# Fitting a nanobody to a bacterial monooxygenase

Let's begin with a phenylalanine: a large aromatic side chain on a helix, in a stretch rich in alanine and proline. It belongs to our target, the antibiotic biosynthesis monooxygenase from Stackebrandtia albiflava.

Here is the target: MSVVTITRFHSDAASEELVARHTALVEATRAVNPGLASTWLGRASDDAWVGVWRWEDAAALDAARRNPPAEAPAVFGLATTTPTVEEVTITDLR

And here is our starting binder, a nanobody: QVQLQESGGGLVQAGGSLRLSCAASGNISSLYLVGWYRQAPGKEREFVAAIYSSGGAFYADSVKGRFTISRDNAKNTVYLQMNSLKPEDTAVYYCASDGDGYWGQGTQVTVSS

In silico complex, binder last:
């Protein structure tokens, strides 16, 4: 079953910089984790952000978490709070 | 929620080592990501290291190879082992999880030349 991670954090960085660093992280992750299906990055409010990453299954997510790419610090370094993460198992996808 | 308390700071000579602790008041295994940040006088707070509940860790370039983050779920604690310390590592170190926006008092690390 597909798994989605929902990551919430705050940042004062310019949207363009955060988007660029998130893009680099996604590309690096997907290059070695073929189970990363789709990603979204959105802004919930002026400084509140939400990243949504869909994984083909839990094994793909687990593999990525064991070896985070070198691009991860650049994204988390823009966060003014430690990100919160929720994992959701997708039971219905249309 | 889970409260985090930093400890283990102190004064150390350059080249020395310290281990910081981040103790949780509740079950630390419920915390997906725990991180260390630091702030030196007159500088912005910067990211140091973070560890996922799965054990995967990542580091700022400035500390890679010298610092190691780890977690011990049985003790509800995340550690930051700091080796080969340099004067530029002098800062207040904070651990954080869950994006509540509040920083604790931190633990002071002072590295003398």
């Amino acid at each position: 079953m597909s798994v989605v991670t929902i990551t919430r954090f705050h940042s004062d960085a310019a949207s363009e910089e955060l988007v660029a660093r998130h893009t680099a992280l996604v590309e690096a992750t997907r290059a070695v984790n073929p189970g990363l299906a789709s990603t979204w990055l959105g802004r919930a409010s002026d400084d509140a952000w939400v990243g949504v990453w869909r994984w083909e299954d839990a094994a793909a997510l687990d593999a990525a978490r064991r070896n985070p790419p070198a691009e991860a610090p650049a994204v988390f370094g823009l966060a003014t709070t430690t990100p919160t993460v929720e994992e959701v198992t997708i039971t219905d996808l249309r | 929620q889970v409260q985090l308390q930093e400890s283990g700071g102190g004064l150390v000579q350059a080249g020395g080592s310290l281990r910081l602790s981040c103790a949780a008041s509740g079950n630390i295994s419920s915390l997906y990501l725990v991180g260390w940040y630091r702030q030196a006088p007159g500088k912005e707070r910067e990211f140091v290291a973070a560890i996922y509940s799965s054990g995967g860790a990542f580091y700022a370039d400035s500390v890679k190879g010298r610092f190691t983050i780890s977690r011990d779920n049985a003790k509800n604690t995340v550690y930051l082992q700091m080796n080969s310390l340099k004067p530029e590592d002098t800062a207040v170190y904070y651990c954080a999880s869950d994006g509540d926006g509040y920083w604790g008092q931190g633990t002071q690390v002072t590295v003398s030349s």

Numbering runs sequentially along each chain, without an antibody scheme. Every structure and binding outcome here is predicted, and none is measured. We compare each variant with the reference, meaning the best design so far.

## The binder's CDR loops

We start with A57L/G101I, which comes out behind in the prediction. Both mutations add hydrophobic bulk, in CDR2 and CDR3 respectively. Neither this variant nor the starting design is placed reliably on the target, so we have no contacts to interpret.

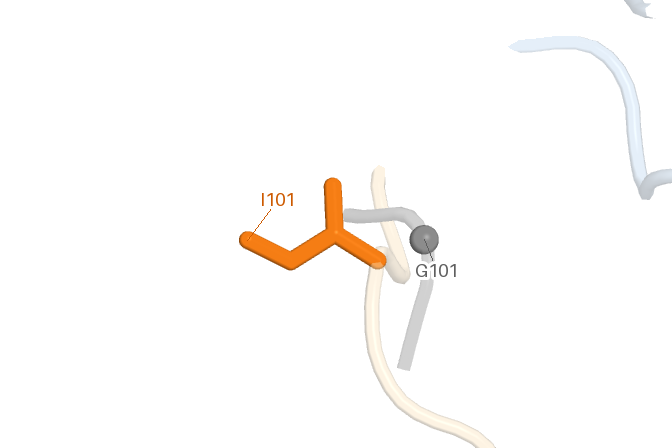
G101I, with the old side chain gray and the new one orange; target residues, blue in these close-ups, are too distant to be drawn here. Each close-up shows one of several predicted models, with close polar atoms joined by dashes; only those that persist from model to model count as bonds in the text.

G56E also ranks worse. A flexible CDR2 glycine becomes a charged glutamate, and the binder's position remains uncertain.

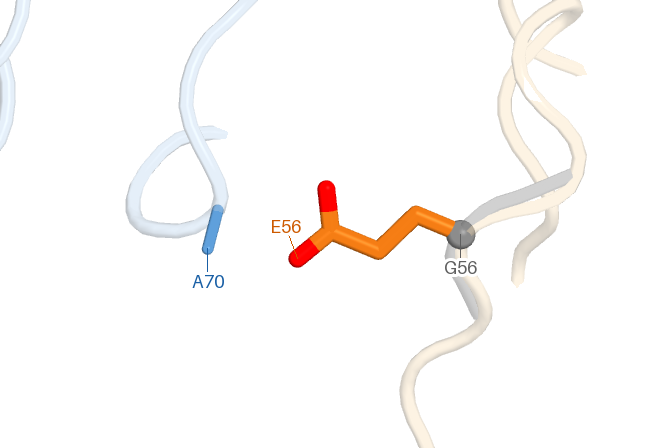
G56E beside target Ala70, with the old binder laid onto the new pose.

With D98Q, predicted binding is reduced. CDR3 trades a negative charge for a longer, neutral amide, again without a dependable model to explain the result.

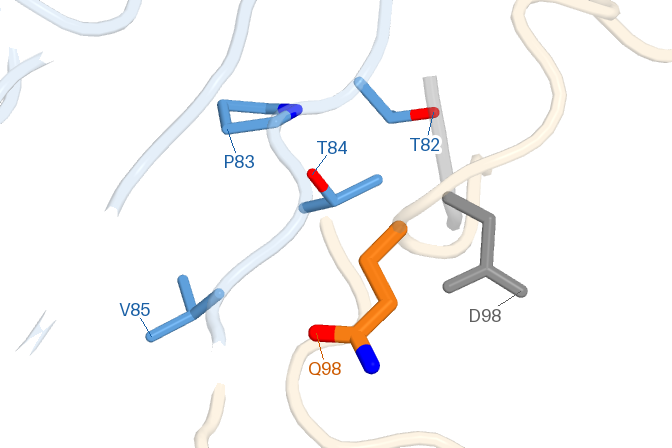
D98Q near target Thr82, Pro83, Thr84 and Val85.

For Y52L/G99T, the predicted effect is negative. CDR2 loses an aromatic ring and CDR3 gains a branched side chain, and we cannot separate their effects.

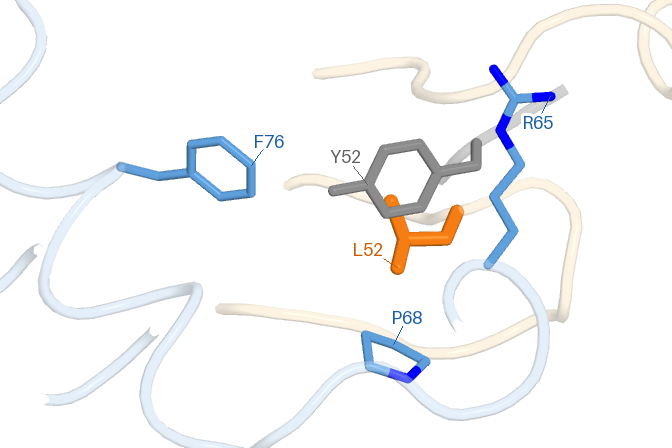
Y52L with target Arg65, Pro68 and Phe76.

Y52E ranks worse too. The same ring gives way to a carboxylate, and the nanobody still finds no convincing placement.

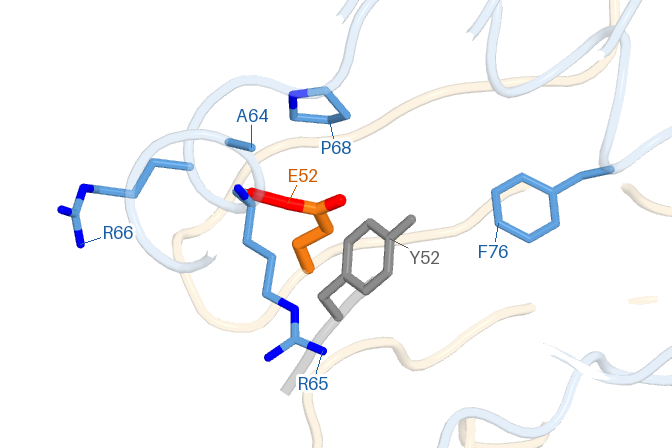
Y52E near target Arg65, Arg66, Pro68 and Phe76.

Y32F/F58I leaves predicted binding essentially unchanged. It removes a hydroxyl from CDR1 and a ring from CDR2, without settling the pose. The starting design remains our reference.

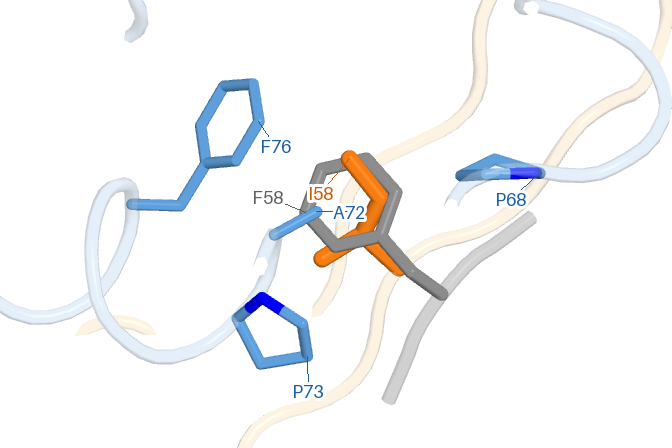
F58I with target Pro68, Ala72, Pro73 and Phe76.

## CDR1, CDR3 and the target's strand

Now take Y32K/G99T, which comes out far ahead in the prediction and becomes the reference. We have a credible pose. In CDR1, Lys32 lies against target Glu87, while in CDR3, Thr99 just grazes target Thr84 on the same strand. A positive side chain beside a negative one is a plausible reason for the gain. But these mutations arrive together, and our earlier G99T had a different partner, so neither earns sole credit.

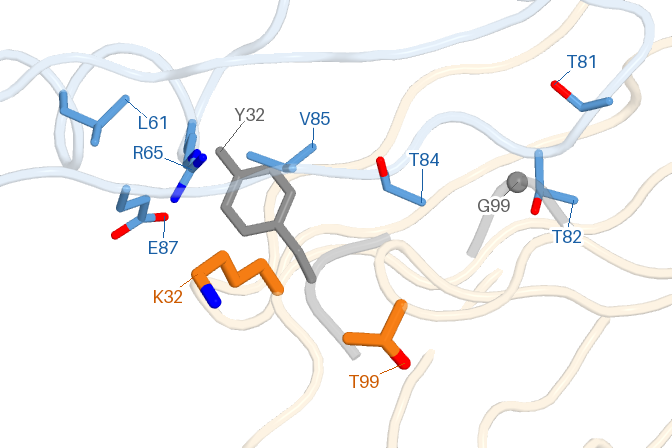
Y32K/G99T with target residues including Thr82, Thr84, Val85 and Glu87.

From there, T99G/G101D ranks far worse. These CDR3 positions lose their faint contacts with target Thr84 and Thr82. Binder Asp98 picks up target Thr84 but gives up its packing and backbone hydrogen bond with Val85, and binder Ser54 loses its hydrogen bond to the backbone of target Arg65. Added flexibility or added charge may be unsettling the whole interface.

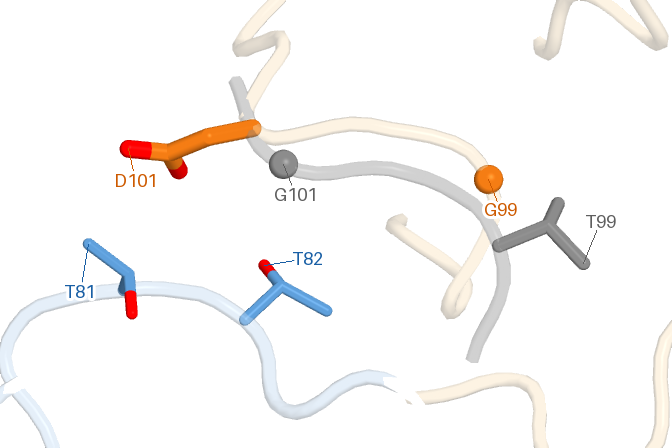
T99G/G101D near target Thr81 and Thr82.

With K32F/D100T, predicted binding is sharply reduced. Binder Phe32 rests on target Arg65, whereas the lysine met Glu87. In CDR3, Asp100 had a backbone hydrogen bond with target Thr82, which the new threonine only brushes. Either loss could matter.

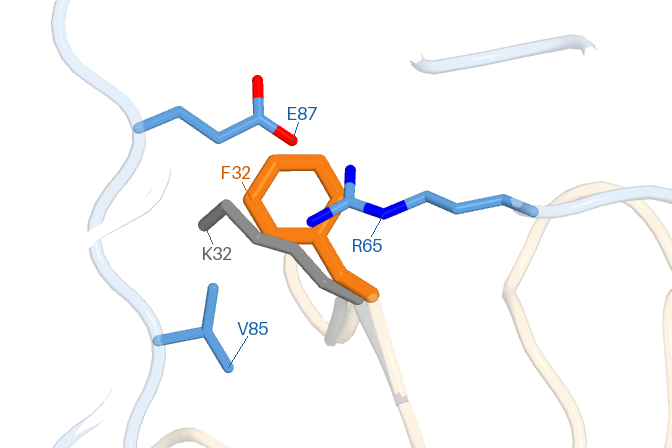
K32F with target Arg65, Val85 and Glu87.

## CDR2, CDR1 and the target's helices

Y52W improves predicted binding, and we carry it forward. The binder's tyrosine lay against target Arg65 and Pro68; in this model the tryptophan keeps only Arg65, so the contacts alone don't explain the gain. Perhaps the broader ring covers the arginine better. That would fit the setbacks with leucine and glutamate here, though both lacked a reliable pose and leucine came with another mutation.

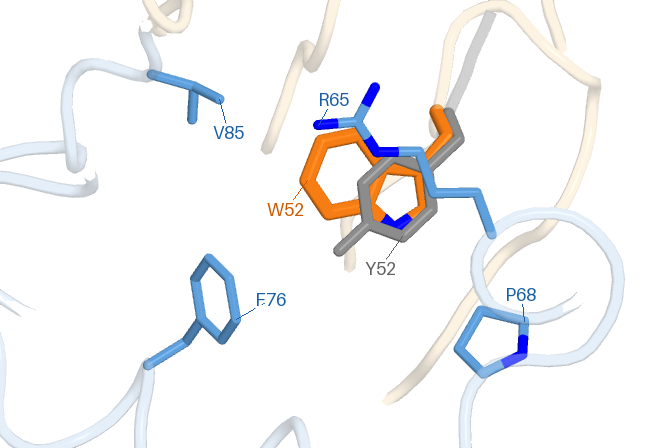
Y52W among target Arg65, Pro68, Phe76 and Val85.

S54F/F58W falls far behind in the prediction, and the pose becomes uncertain again. In the reference, binder Ser54 hydrogen-bonds to the backbone of target Arg65, and binder Phe58 nestles among target Pro68, Ala72, Pro73 and Phe76. Both CDR2 replacements are larger, so I suspect crowding at one position or both.

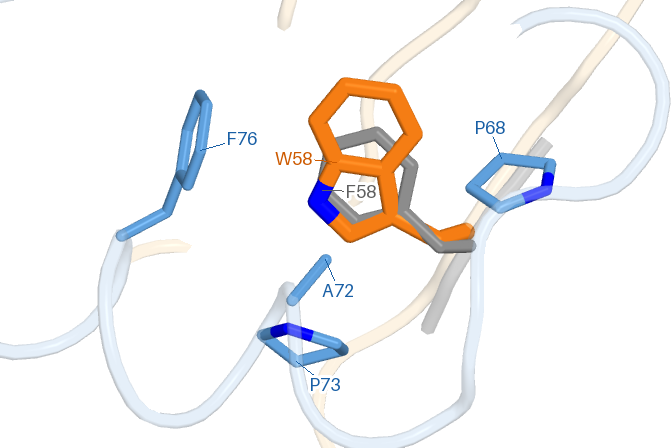
F58W with target Pro68, Ala72, Pro73 and Phe76.

The predicted effect of L33Y/S54A is positive, making it the new reference. In CDR1, Leu33 touched only target Phe76. Tyrosine keeps that contact, reaches target Pro83 and Val85, and hydrogen-bonds to the Pro83 backbone. Binder Ala54 trades the serine's hydrogen bond for packing against target Arg65, while binder Trp52 gains contact with Phe76. The tyrosine's reach is an attractive explanation, although the alanine may contribute.

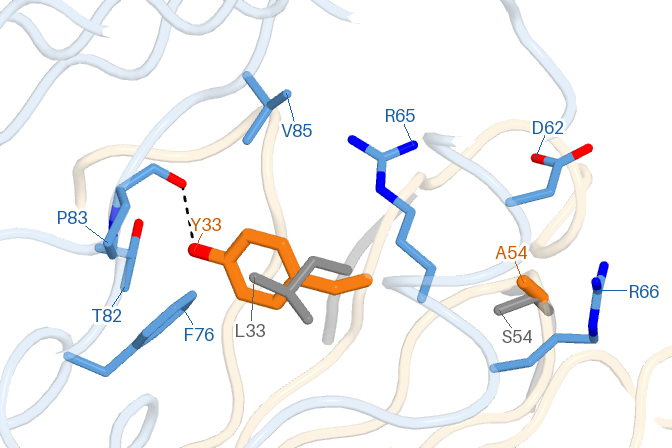
L33Y/S54A with target residues including Arg65, Phe76, Pro83 and Val85.

## Around the target's Val85 and Phe76

D98E ranks worse. Binder Asp98 packs against target Val85 and pairs with it backbone to backbone. Glutamate touches both Thr84 and Val85, but the hydrogen bond is gone. The charge is the same, so the extra length may be pushing the CDR3 backbone out of position.

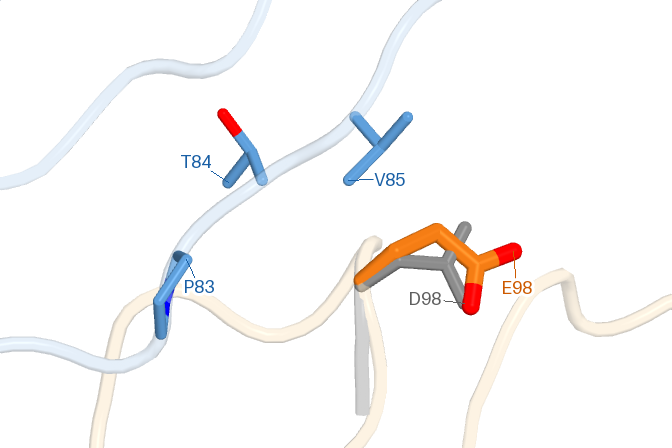
D98E beside target Pro83, Thr84 and Val85.

For F58Y, the predicted effect is strongly negative. The binder's ring still meets target Pro68, Ala72, Pro73 and Phe76, but binder Tyr33 loses its contact with Phe76. Notice that we have added only a hydroxyl. It may be costly to bury in this nonpolar patch, or it may shift the neighbouring rings.

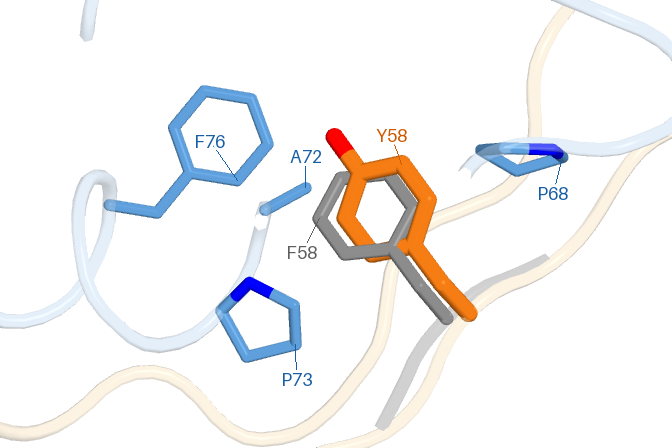
F58Y against target Pro68, Ala72, Pro73 and Phe76.

Y33S greatly reduces predicted binding. Where the binder's tyrosine spanned target Phe76, Pro83 and Val85, serine makes no lasting contact, and binder Trp52 loses Phe76 as well. A hydroxyl on so short a side chain apparently cannot stand in for one on a ring.

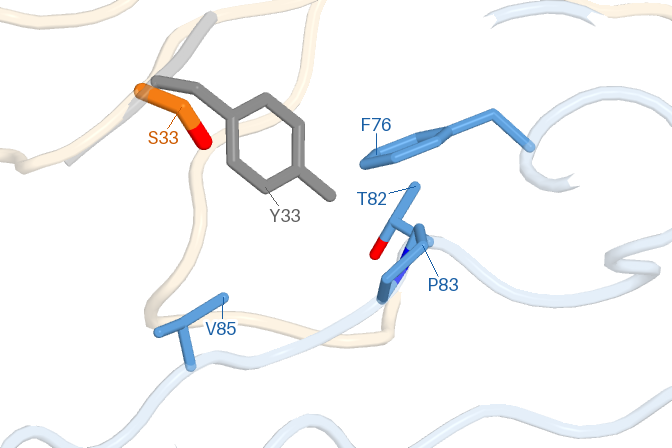
Y33S with target Phe76, Thr82, Pro83 and Val85.

Y33N likewise comes out far behind in the prediction. Asparagine can form hydrogen bonds, yet it keeps neither the bond to target Pro83 nor the packing. Together with serine, it suggests that this position needs reach and a broad packing surface.

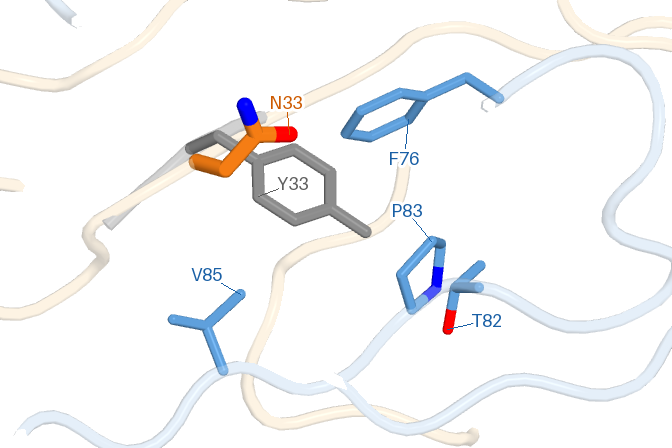
Y33N near target Phe76, Thr82, Pro83 and Val85.

## The whole interface

Our best design overall carries Y32K/L33Y/Y52W/S54A/G99T. It ranks far better than the start, and its interface is predicted with confidence.

Here is its sequence: QVQLQESGGGLVQAGGSLRLSCAASGNISSLKYVGWYRQAPGKEREFVAAIWSAGGAFYADSVKGRFTISRDNAKNTVYLQMNSLKPEDTAVYYCASDTDGYWGQGTQVTVSS

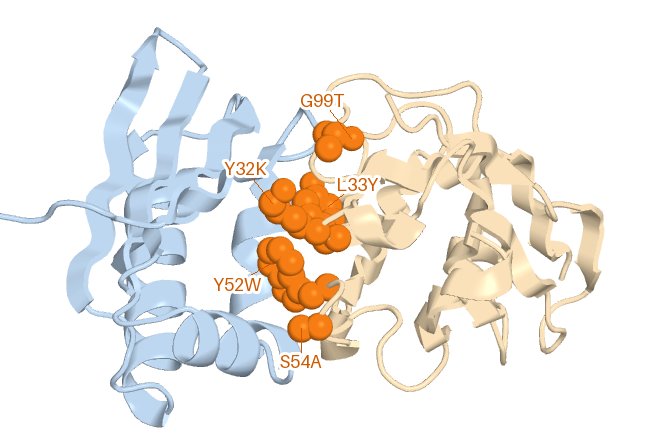
The final complex, with the target pale blue, the binder pale orange and the side chains that differ from the start as orange spheres.

So what does this target want? The predictions favor aromatic rings gathered around its Phe76: tyrosine at binder position 33, bridging helix and strand; tryptophan at 52, which also meets target Arg65 and Pro68 in the final model; and phenylalanine at 58 on the proline-rich patch. The binder's framework, never varied here, joins in. Its Phe47 lies against target Pro73 and Phe76, while its Tyr37 and Trp103 hydrogen-bond to the target backbone at Phe76 and Thr80 respectively.

Along the strand, the predictions favor binder Lys32 beside target Glu87, and binder Asp98 paired with the backbone of Val85. Near target Arg65, the best design has small residues, Ala54 and Gly56, the glycine making a backbone hydrogen bond.

As for what to avoid, the models argue against short polar side chains at binder position 33, an added hydroxyl at 58 and a longer side chain at 98. Less certainly, because the mutations come in pairs, they disfavor extra bulk at 54 and 58, replacing Lys32 and Asp100, and a more flexible, more acidic CDR3.